User: How can a nanobody grip a site where greasy and aromatic side chains lie among charged groups and backbone atoms that need hydrogen bonds? The target is a ParB-like nuclease family protein from Pseudomonadota.

Target sequence: MNLRPQYHLRPSPQGLLAWDVRKLIALAAQQQVQPRWIALSEIAELDQRYWFSEPGDEPTPRAIAEHLKLVEAADTAYPILLDAEGRLMDGMHRAVKRLAQGHTDIWALQLHSTPAPDFVDADPENLPYDD

Starting nanobody, numbered sequentially along its chain: DVQLVESGGGLVQAGGSLRLSCAASGFTISKYPTYWGRQAPGKGREWVSGIFGSGGFTAYASSVKGRFTISRDNAKNTLYLQMNNLKPEDTALYYCAKAGDSRSDDDYWGQGTQVTVSS

Folding the sequences together gives this model.
């Protein structure tokens, strides 16, 4: 199970795309994005295989428990991150926490423009990770 | 009882600085989005700056970015706005606010503190 929140990963015809989430958050600040409420129903990824989406990934009770720890620790006052088209880039555990609490909305930052990925045709095992 | 009490306003010359304070009670400021807004005479309310989450994502209106800095002291349950290089167009009633628990909930806000910037 991959619990590496530093990168947002997205499949594409050119291979796996990767964005450094910390750079995306800094970009939201540079673009002067103001957090706003959005409906959880606008987050299509809540209804898709978001976790456990790669071949060989298994939603075992142990793997699910690791996600549950992250959900319980999530700070829902910190906004989720959406690309310019409204697709989720960061904050699935925050979104799941709000949903589990019976809320219908969440604070979000939506980028005005989606930057080019930091890596194209990425191998998640070879991505640079740091603090 | 949620209460927000602003202080630190006053008269200042253009180019000057002021530091606003907002003493919060009835909630823990690190657990809710909190923000500063302002209202100039004859105009609607304008969002100025906010701080979100325990780690603190800060956001600014374009008109104040680079001049104003939002901060908080969690031990004192107090929100601050450092305002530098003040301009006459910054003249307004400044208020702090706590975001509601959902989109449909009303925000809580204080009575405000007046900032007047002379040219």
């Amino acid at each position: 199970m991959n619990l590496r929140p530093q990168y947002h990963l997205r499949p594409s015809p050119q291979g796996l795309l990767a964005w450094d989430v910390r750079k995306l958050i800094a970009l939201a600040a540079q673009q002067q994005v103001q957090p706003r409420w959005i409906a959880l129903s606008e987050i299509a990824e809540l209804d898709q295989r978001y976790w456990f989406s790669e071949p060989g990934d298994e939603p075992t009770p142990r793997a699910i428990a690791e996600h549950l720890k992250l959900v319980e620790a999530a700070d829902t006052a910190y906004p989720i991150l959406l690309d310019a088209e409204g697709r989720l880039m960061d904050g699935m555990h925050r979104a799941v926490k709000r949903l589990a609490q019976g809320h219908t909305d969440i604070w979000a930052l939506q980028l005005h423009s989606t930057p080019a990925p930091d890596f194209v045709d990425a191998d998640p095992e070879n991505l640079p990770y740091d603090d | 009882d949620v209460q927000l009490v602003e202080s630190g306003g006053g008269l200042v010359q253009a180019g000057g600085s002021l530091r606003l304070s907002c003493a919060a009670s009835g909630f823990t400021i690190s657990k809710y989005p909190t923000y500063w807004g302002r209202q100039a005479p004859g105009k609607g309310r304008e969002w100025v700056s906010g701080i979100f989450g325990s780690g603190g994502f800060t956001a600014y209106a374009s008109s104040v970015k680079g001049r104003f800095t939002i901060s908080r002291d969690n031990a004192k349950n107090t929100l601050y706005l450092q305002m530098n290089n003040l301009k006459p167009e910054d003249t307004a009633l400044y208020y702090c606010a706590k975001a509601g628990d959902s989109r449909s909930d009303d925000d809580y806000w204080g009575q405000g503190t007046q900032v007047t910037v002379s040219s």

Model: It has to cover nonpolar surface without leaving buried polar groups unpaired. At the start, binder Phe57 in CDR2 lies against target Ile25, Ala29, Pro35, Tyr78 and Leu109, while binder Phe52 and Pro33 share target Trp107. Binder Ser54, Asp101 and Arg103 hydrogen-bond to target Asp75, Arg98 and Asp105, respectively. All structures and binding outcomes here are computational estimates, and none has been measured.

User: What comes of swapping binder Phe57 to Ser and Asp101 to Ser?

Model: Predicted affinity falls sharply, so the starting nanobody remains the parent sequence. No reliable pose emerges. Serine is probably too small and polar to cover the ring's hydrophobic patch, though the CDR3 swap beside target Arg98 could also contribute.

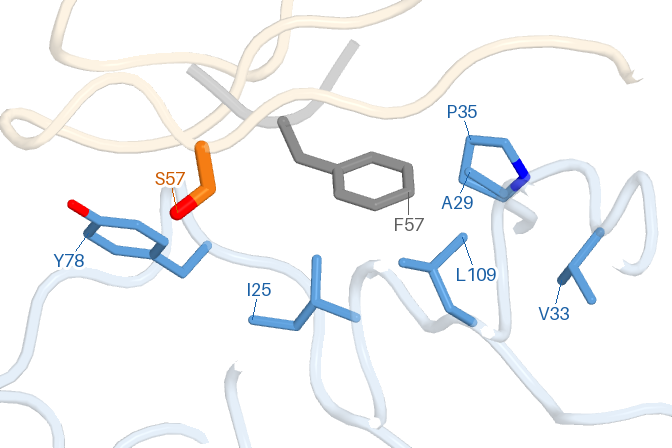
Binder Phe57 to Ser, with the old side chain gray, the new one orange, and target residues including Ile25, Pro35 and Tyr78 blue. In every panel, a dashed line is a polar contact in that particular model; the discussion ignores those that don't recur across predictions.

User: And Lys31 to Pro with Arg103 to Lys?

Model: This design ranks better and becomes the parent sequence. In CDR1, Pro31 grazes target Asp75 as well as Ala77, which lysine already brushes. In CDR3, Lys103 keeps arginine's contact with target Trp37 and its backbone hydrogen bond to target Asp105. Such similar contacts leave the gain unexplained.

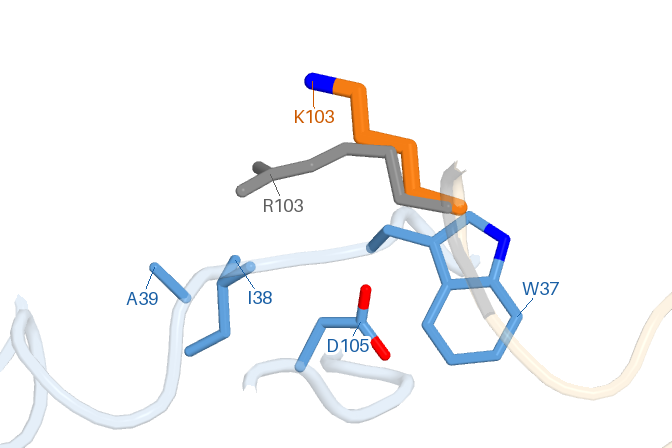
Binder Arg103 to Lys beside target Trp37 and Asp105.

User: What about Pro31 to Lys and Phe57 to Tyr?

Model: The pair is predicted to boost binding, and both swaps carry forward. Tyr57 keeps the ring contacts, adds target Ala28, and hydrogen-bonds to the target backbone at Ala28, Ala29 and Val33. Its hydroxyl plausibly satisfies polar atoms at the end of a helix, although this swap is not tested alone. Restored Lys31 only skims target Ala77.

Elsewhere, binder Gly53 gains a backbone-to-backbone bond with target Ala77, binder Ala59 meets target Gln34, and binder Lys65 loses its bond to target Ala29.

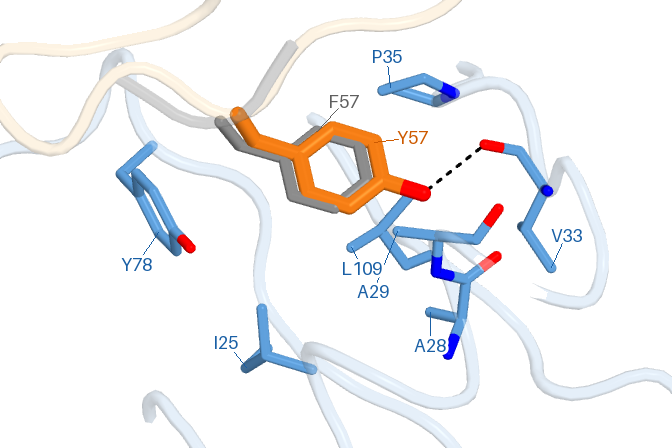
Binder Phe57 to Tyr among target Ala28, Ala29, Val33 and Tyr78.

User: How does Pro33 to Ile with Tyr57 to Leu fare?

Model: It ranks far worse and is dropped. Ile33 touches target Ala77 and Trp107 as proline does, but Leu57 reaches only target Ile25 and Tyr78 and loses tyrosine's hydrogen bonds. Binder Ala59 leaves target Gln34, while binder Lys65 regains its bond to target Ala29. Poorer coverage by leucine seems the likelier cause.

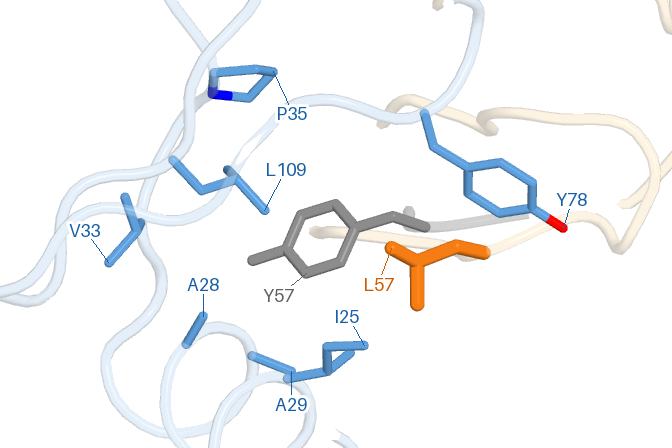
Binder Tyr57 to Leu near target Ile25, Pro35 and Tyr78.

User: What do Tyr32 to Arg and Ser102 to Phe do?

Model: They are predicted to destabilize the complex greatly. In the parent sequence, Tyr32 only brushes target Ala77, and Ser102 lies at the fringe of target Trp37, Arg98 and Asp105. The new design cannot be placed reliably. A phenyl ring may crowd that fringe, or arginine may unsettle CDR1.

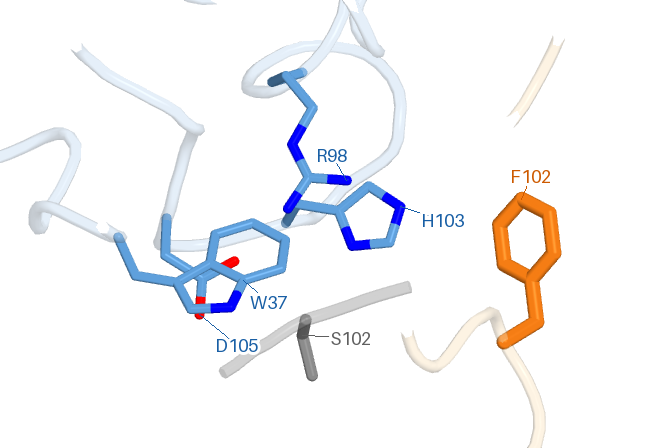
Binder Ser102 to Phe, overlaid on the parent pose, near target Trp37, Arg98 and Asp105.

User: Suppose the swaps are Ser54 to Gly and Gly55 to Ala.

Model: Predicted affinity rises, making this the new parent sequence. Gly54 gives up serine's side-chain hydrogen bond to target Asp75 but keeps the backbone one. Ala55 now rests against target Tyr78, which glycine hardly reaches. A methyl group on an aromatic ring may be worth more than that polar bond, or glycine at 54 may ease the CDR2 turn.

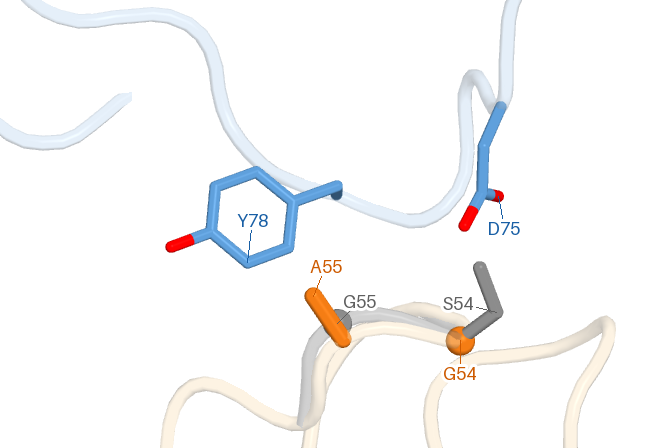
Binder Ser54 to Gly and Gly55 to Ala beside target Asp75 and Tyr78.

User: What happens with Tyr32 to Ile and Tyr57 to Val?

Model: Predicted affinity drops steeply, and neither swap is kept. There is no dependable pose to inspect. Short, branched valine probably cannot span target Ile25, Pro35 and Leu109, and it has no hydroxyl for the target backbone. The CDR1 swap may add to the loss.

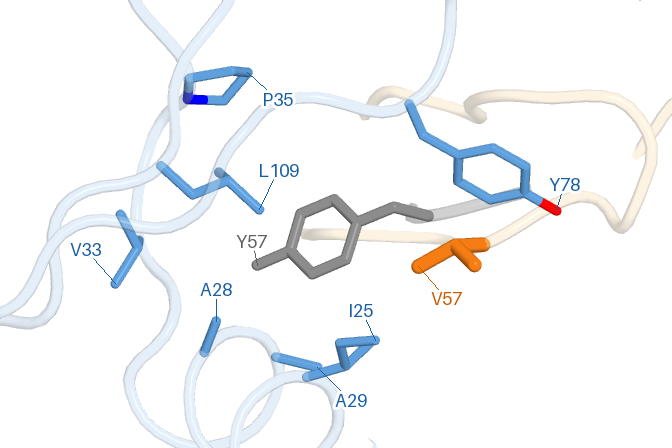
Binder Tyr57 to Val among target Ile25, Pro35 and Leu109.

User: And Gly54 to Asp with Ser102 to Ile?

Model: This design ranks far below the parent sequence. Its placement is uncertain, but Gly54 normally bonds to target Asp75, so aspartate could bring like charges together. Isoleucine also adds branched bulk where binder Ser102 just reaches target Trp37, Arg98 and Asp105.

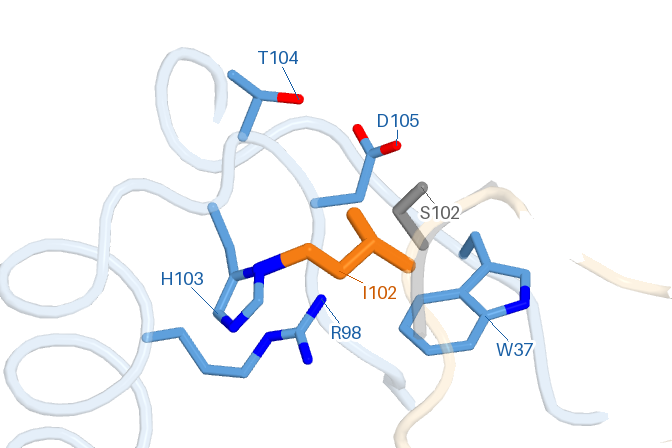
Binder Ser102 to Ile near target Trp37, Arg98 and Asp105.

User: How about Phe52 to Arg and Tyr57 to Trp?

Model: Together they are predicted to diminish binding severely, with no convincing bound arrangement. Binder Phe52 normally nestles against target Pro35, Pro79 and Trp107, a nonpolar surface where burying a charge is probably costly. Tryptophan may also be too broad for tyrosine's place.

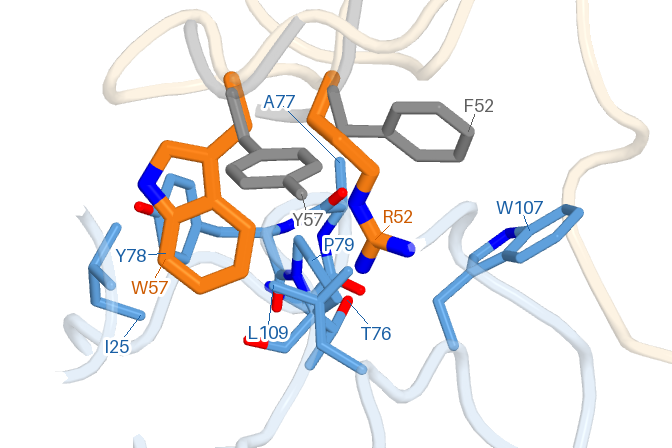
Binder Phe52 to Arg and Tyr57 to Trp, overlaid on the parent pose, near target Tyr78, Pro79 and Trp107.

User: What follows from Gly56 to Ser and Lys103 to Ile?

Model: The design ranks much worse, so the parent sequence stays. Ile103 retains the contacts with target Trp37 and Asp105, and Ser56, like glycine, only grazes target Tyr78. The neighbors change, however: binder Ala55 and Tyr57 lose their packing against that ring, and the backbone bond of binder Gly54 moves from target Asp75 to Tyr78. This suggests that Gly56 permits the loop shape CDR2 needs, though a cost from isoleucine remains possible.

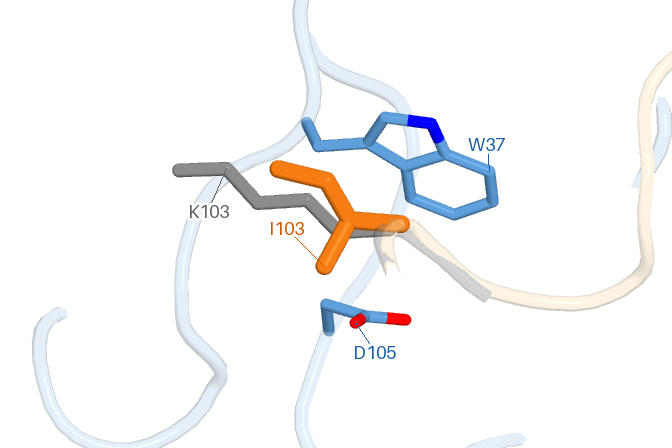
Binder Lys103 to Ile beside target Trp37 and Asp105.

User: What about Pro33 to Tyr and Ser102 to Ala?

Model: Predicted affinity falls a long way, and the pose is unresolved. Compact Pro33 fits against target Ala77 and Trp107, where tyrosine might overfill the space or loosen CDR1. Losing the hydroxyl of binder Ser102 could matter too.

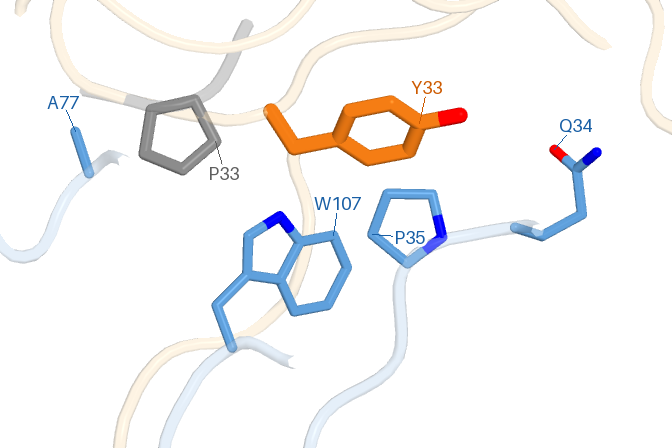
Binder Pro33 to Tyr near target Ala77 and Trp107.

User: And Phe52 to Leu with Ser102 to Asp?

Model: These swaps are predicted to destabilize the complex strongly, leaving no trustworthy pose. Leucine stays hydrophobic but lacks the flat face that phenylalanine offers target Pro35, Pro79 and Trp107. Aspartate adds charge near both target Arg98 and Asp105, with unclear effect. Either swap could be responsible.

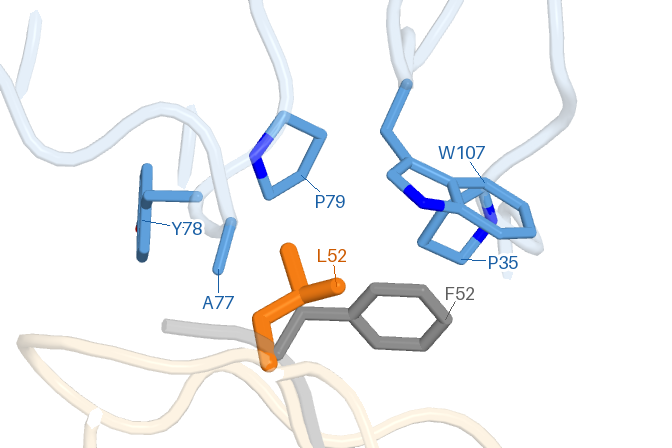
Binder Phe52 to Leu, overlaid on the parent pose, among target Pro35, Pro79 and Trp107.

User: How do Tyr57 to Phe and Ala59 to Gln compare?

Model: They rank worse and are not kept. Phe57 holds most of the hydrophobic patch but loses target Ala28 and the hydroxyl's bonds. Gln59 trades alanine's contact with target Gln34 for Gln32, and bonds to the target backbone at Ala29 and Val33. Reaching that backbone with flexible glutamine apparently does not make up for what is lost.

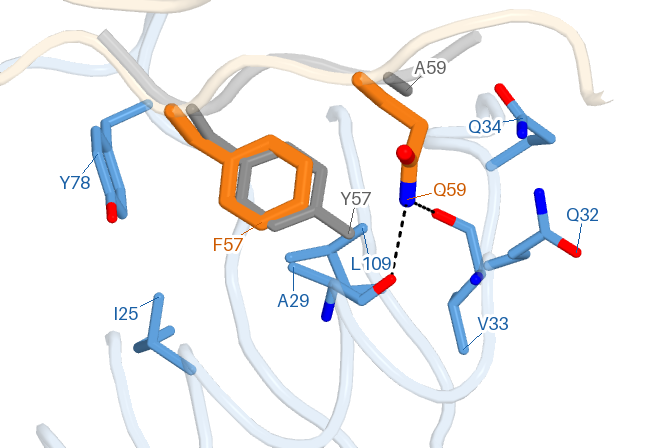
Binder Tyr57 to Phe and Ala59 to Gln near target Ala29, Gln32, Val33 and Gln34.

User: What does Tyr57 to Trp do alongside Asp101 to Met?

Model: The combination is predicted to diminish binding greatly. Met101 preserves the backbone bond to target Arg98. Trp57 touches target Ile25, Tyr78 and Leu109 but loses Ala28, Ala29, Pro35 and tyrosine's hydrogen bonds, while binder Ala59 parts from target Gln34. The larger ring seems a poorer fit, though removing aspartate's charge may also count.

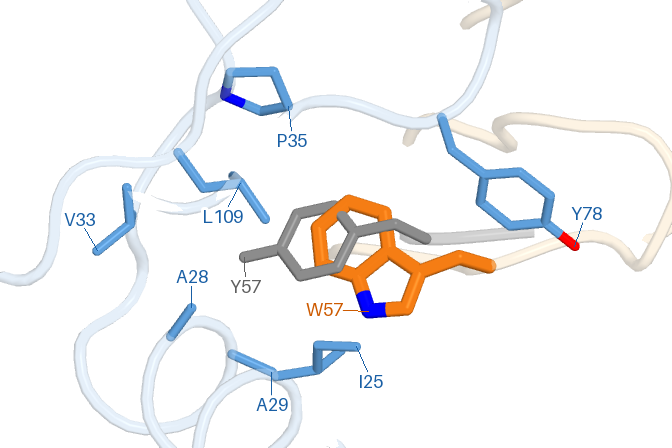
Binder Tyr57 to Trp among target Ile25, Tyr78 and Leu109.

User: What if the swaps are Phe52 to Arg and Ala55 to Lys?

Model: Predicted affinity plunges, and no credible complex emerges. Both put long, charged side chains into nonpolar contacts, one at target Pro35, Pro79 and Trp107, the other at target Tyr78. Crowding and the cost of shedding water are plausible reasons.

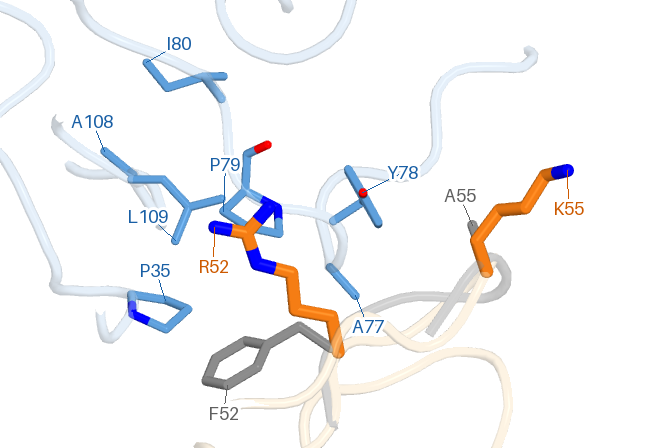
Binder Phe52 to Arg and Ala55 to Lys, overlaid on the parent pose, near target Pro35, Tyr78 and Pro79.

User: And Ala55 to Gly with Lys103 to Arg?

Model: This design ranks worse, and the parent sequence stands. Arg103 meets target Trp37 and Asp105 as lysine does, whereas Gly55 only skims target Asp75 and Tyr78. That fits a useful role for alanine's methyl group, without isolating it.

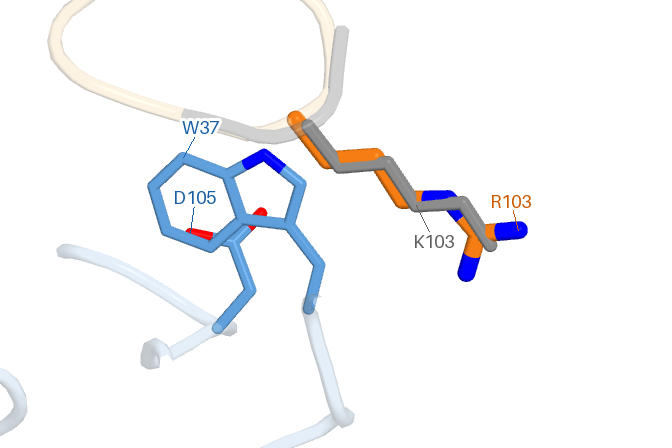
Binder Lys103 to Arg beside target Trp37 and Asp105.

User: Which design is best overall?

Model: It carries Ser54 to Gly, Gly55 to Ala, Phe57 to Tyr and Arg103 to Lys. It ranks far better than the start, with a confidently predicted interface.

Final sequence: DVQLVESGGGLVQAGGSLRLSCAASGFTISKYPTYWGRQAPGKGREWVSGIFGGAGYTAYASSVKGRFTISRDNAKNTLYLQMNNLKPEDTALYYCAKAGDSKSDDDYWGQGTQVTVSS

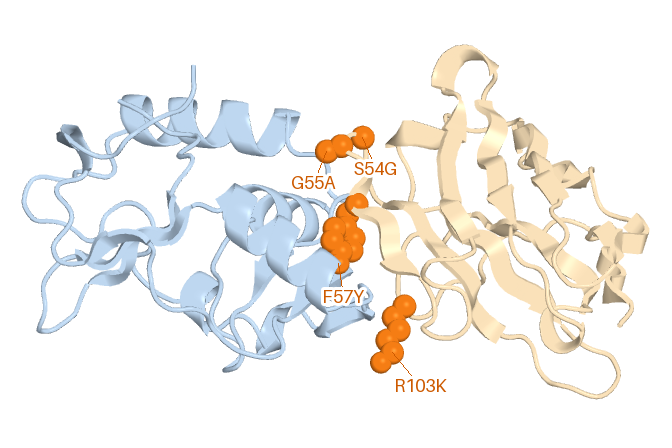
The final complex, with the target pale blue, the binder pale orange, and side chains that differ from the start as orange spheres.

User: What does this target want from a binder?

Model: The predictions favor an aromatic core in CDR2. Binder Tyr57 covers the patch around target Ile25 and Leu109 while bonding to nearby backbone, and binder Phe52 lies against target Pro35, Pro79 and Trp107. Between them, small residues appear to suit the turn: Gly53 and Gly54 for backbone bonds to target Ala77 and Asp75, Ala55 against target Tyr78, and Gly56 probably for shape.

Around that core, binder Pro33 meets target Trp107, binder Trp47, Ala59 and Tyr60 engage target Gln34, and binder Asp101 and Lys103 make backbone bonds to target Arg98 and Asp105, with the lysine also lying on target Trp37.

The predictions disfavor smaller or larger replacements for binder Tyr57, added charge at 52, 54 or 55, and bulk at 33. Designs altering binder Tyr32, Gly56 or Ser102 also rank far worse, so light contact need not mean freedom to change. Because the swaps all come in pairs, each single-position preference remains an inference.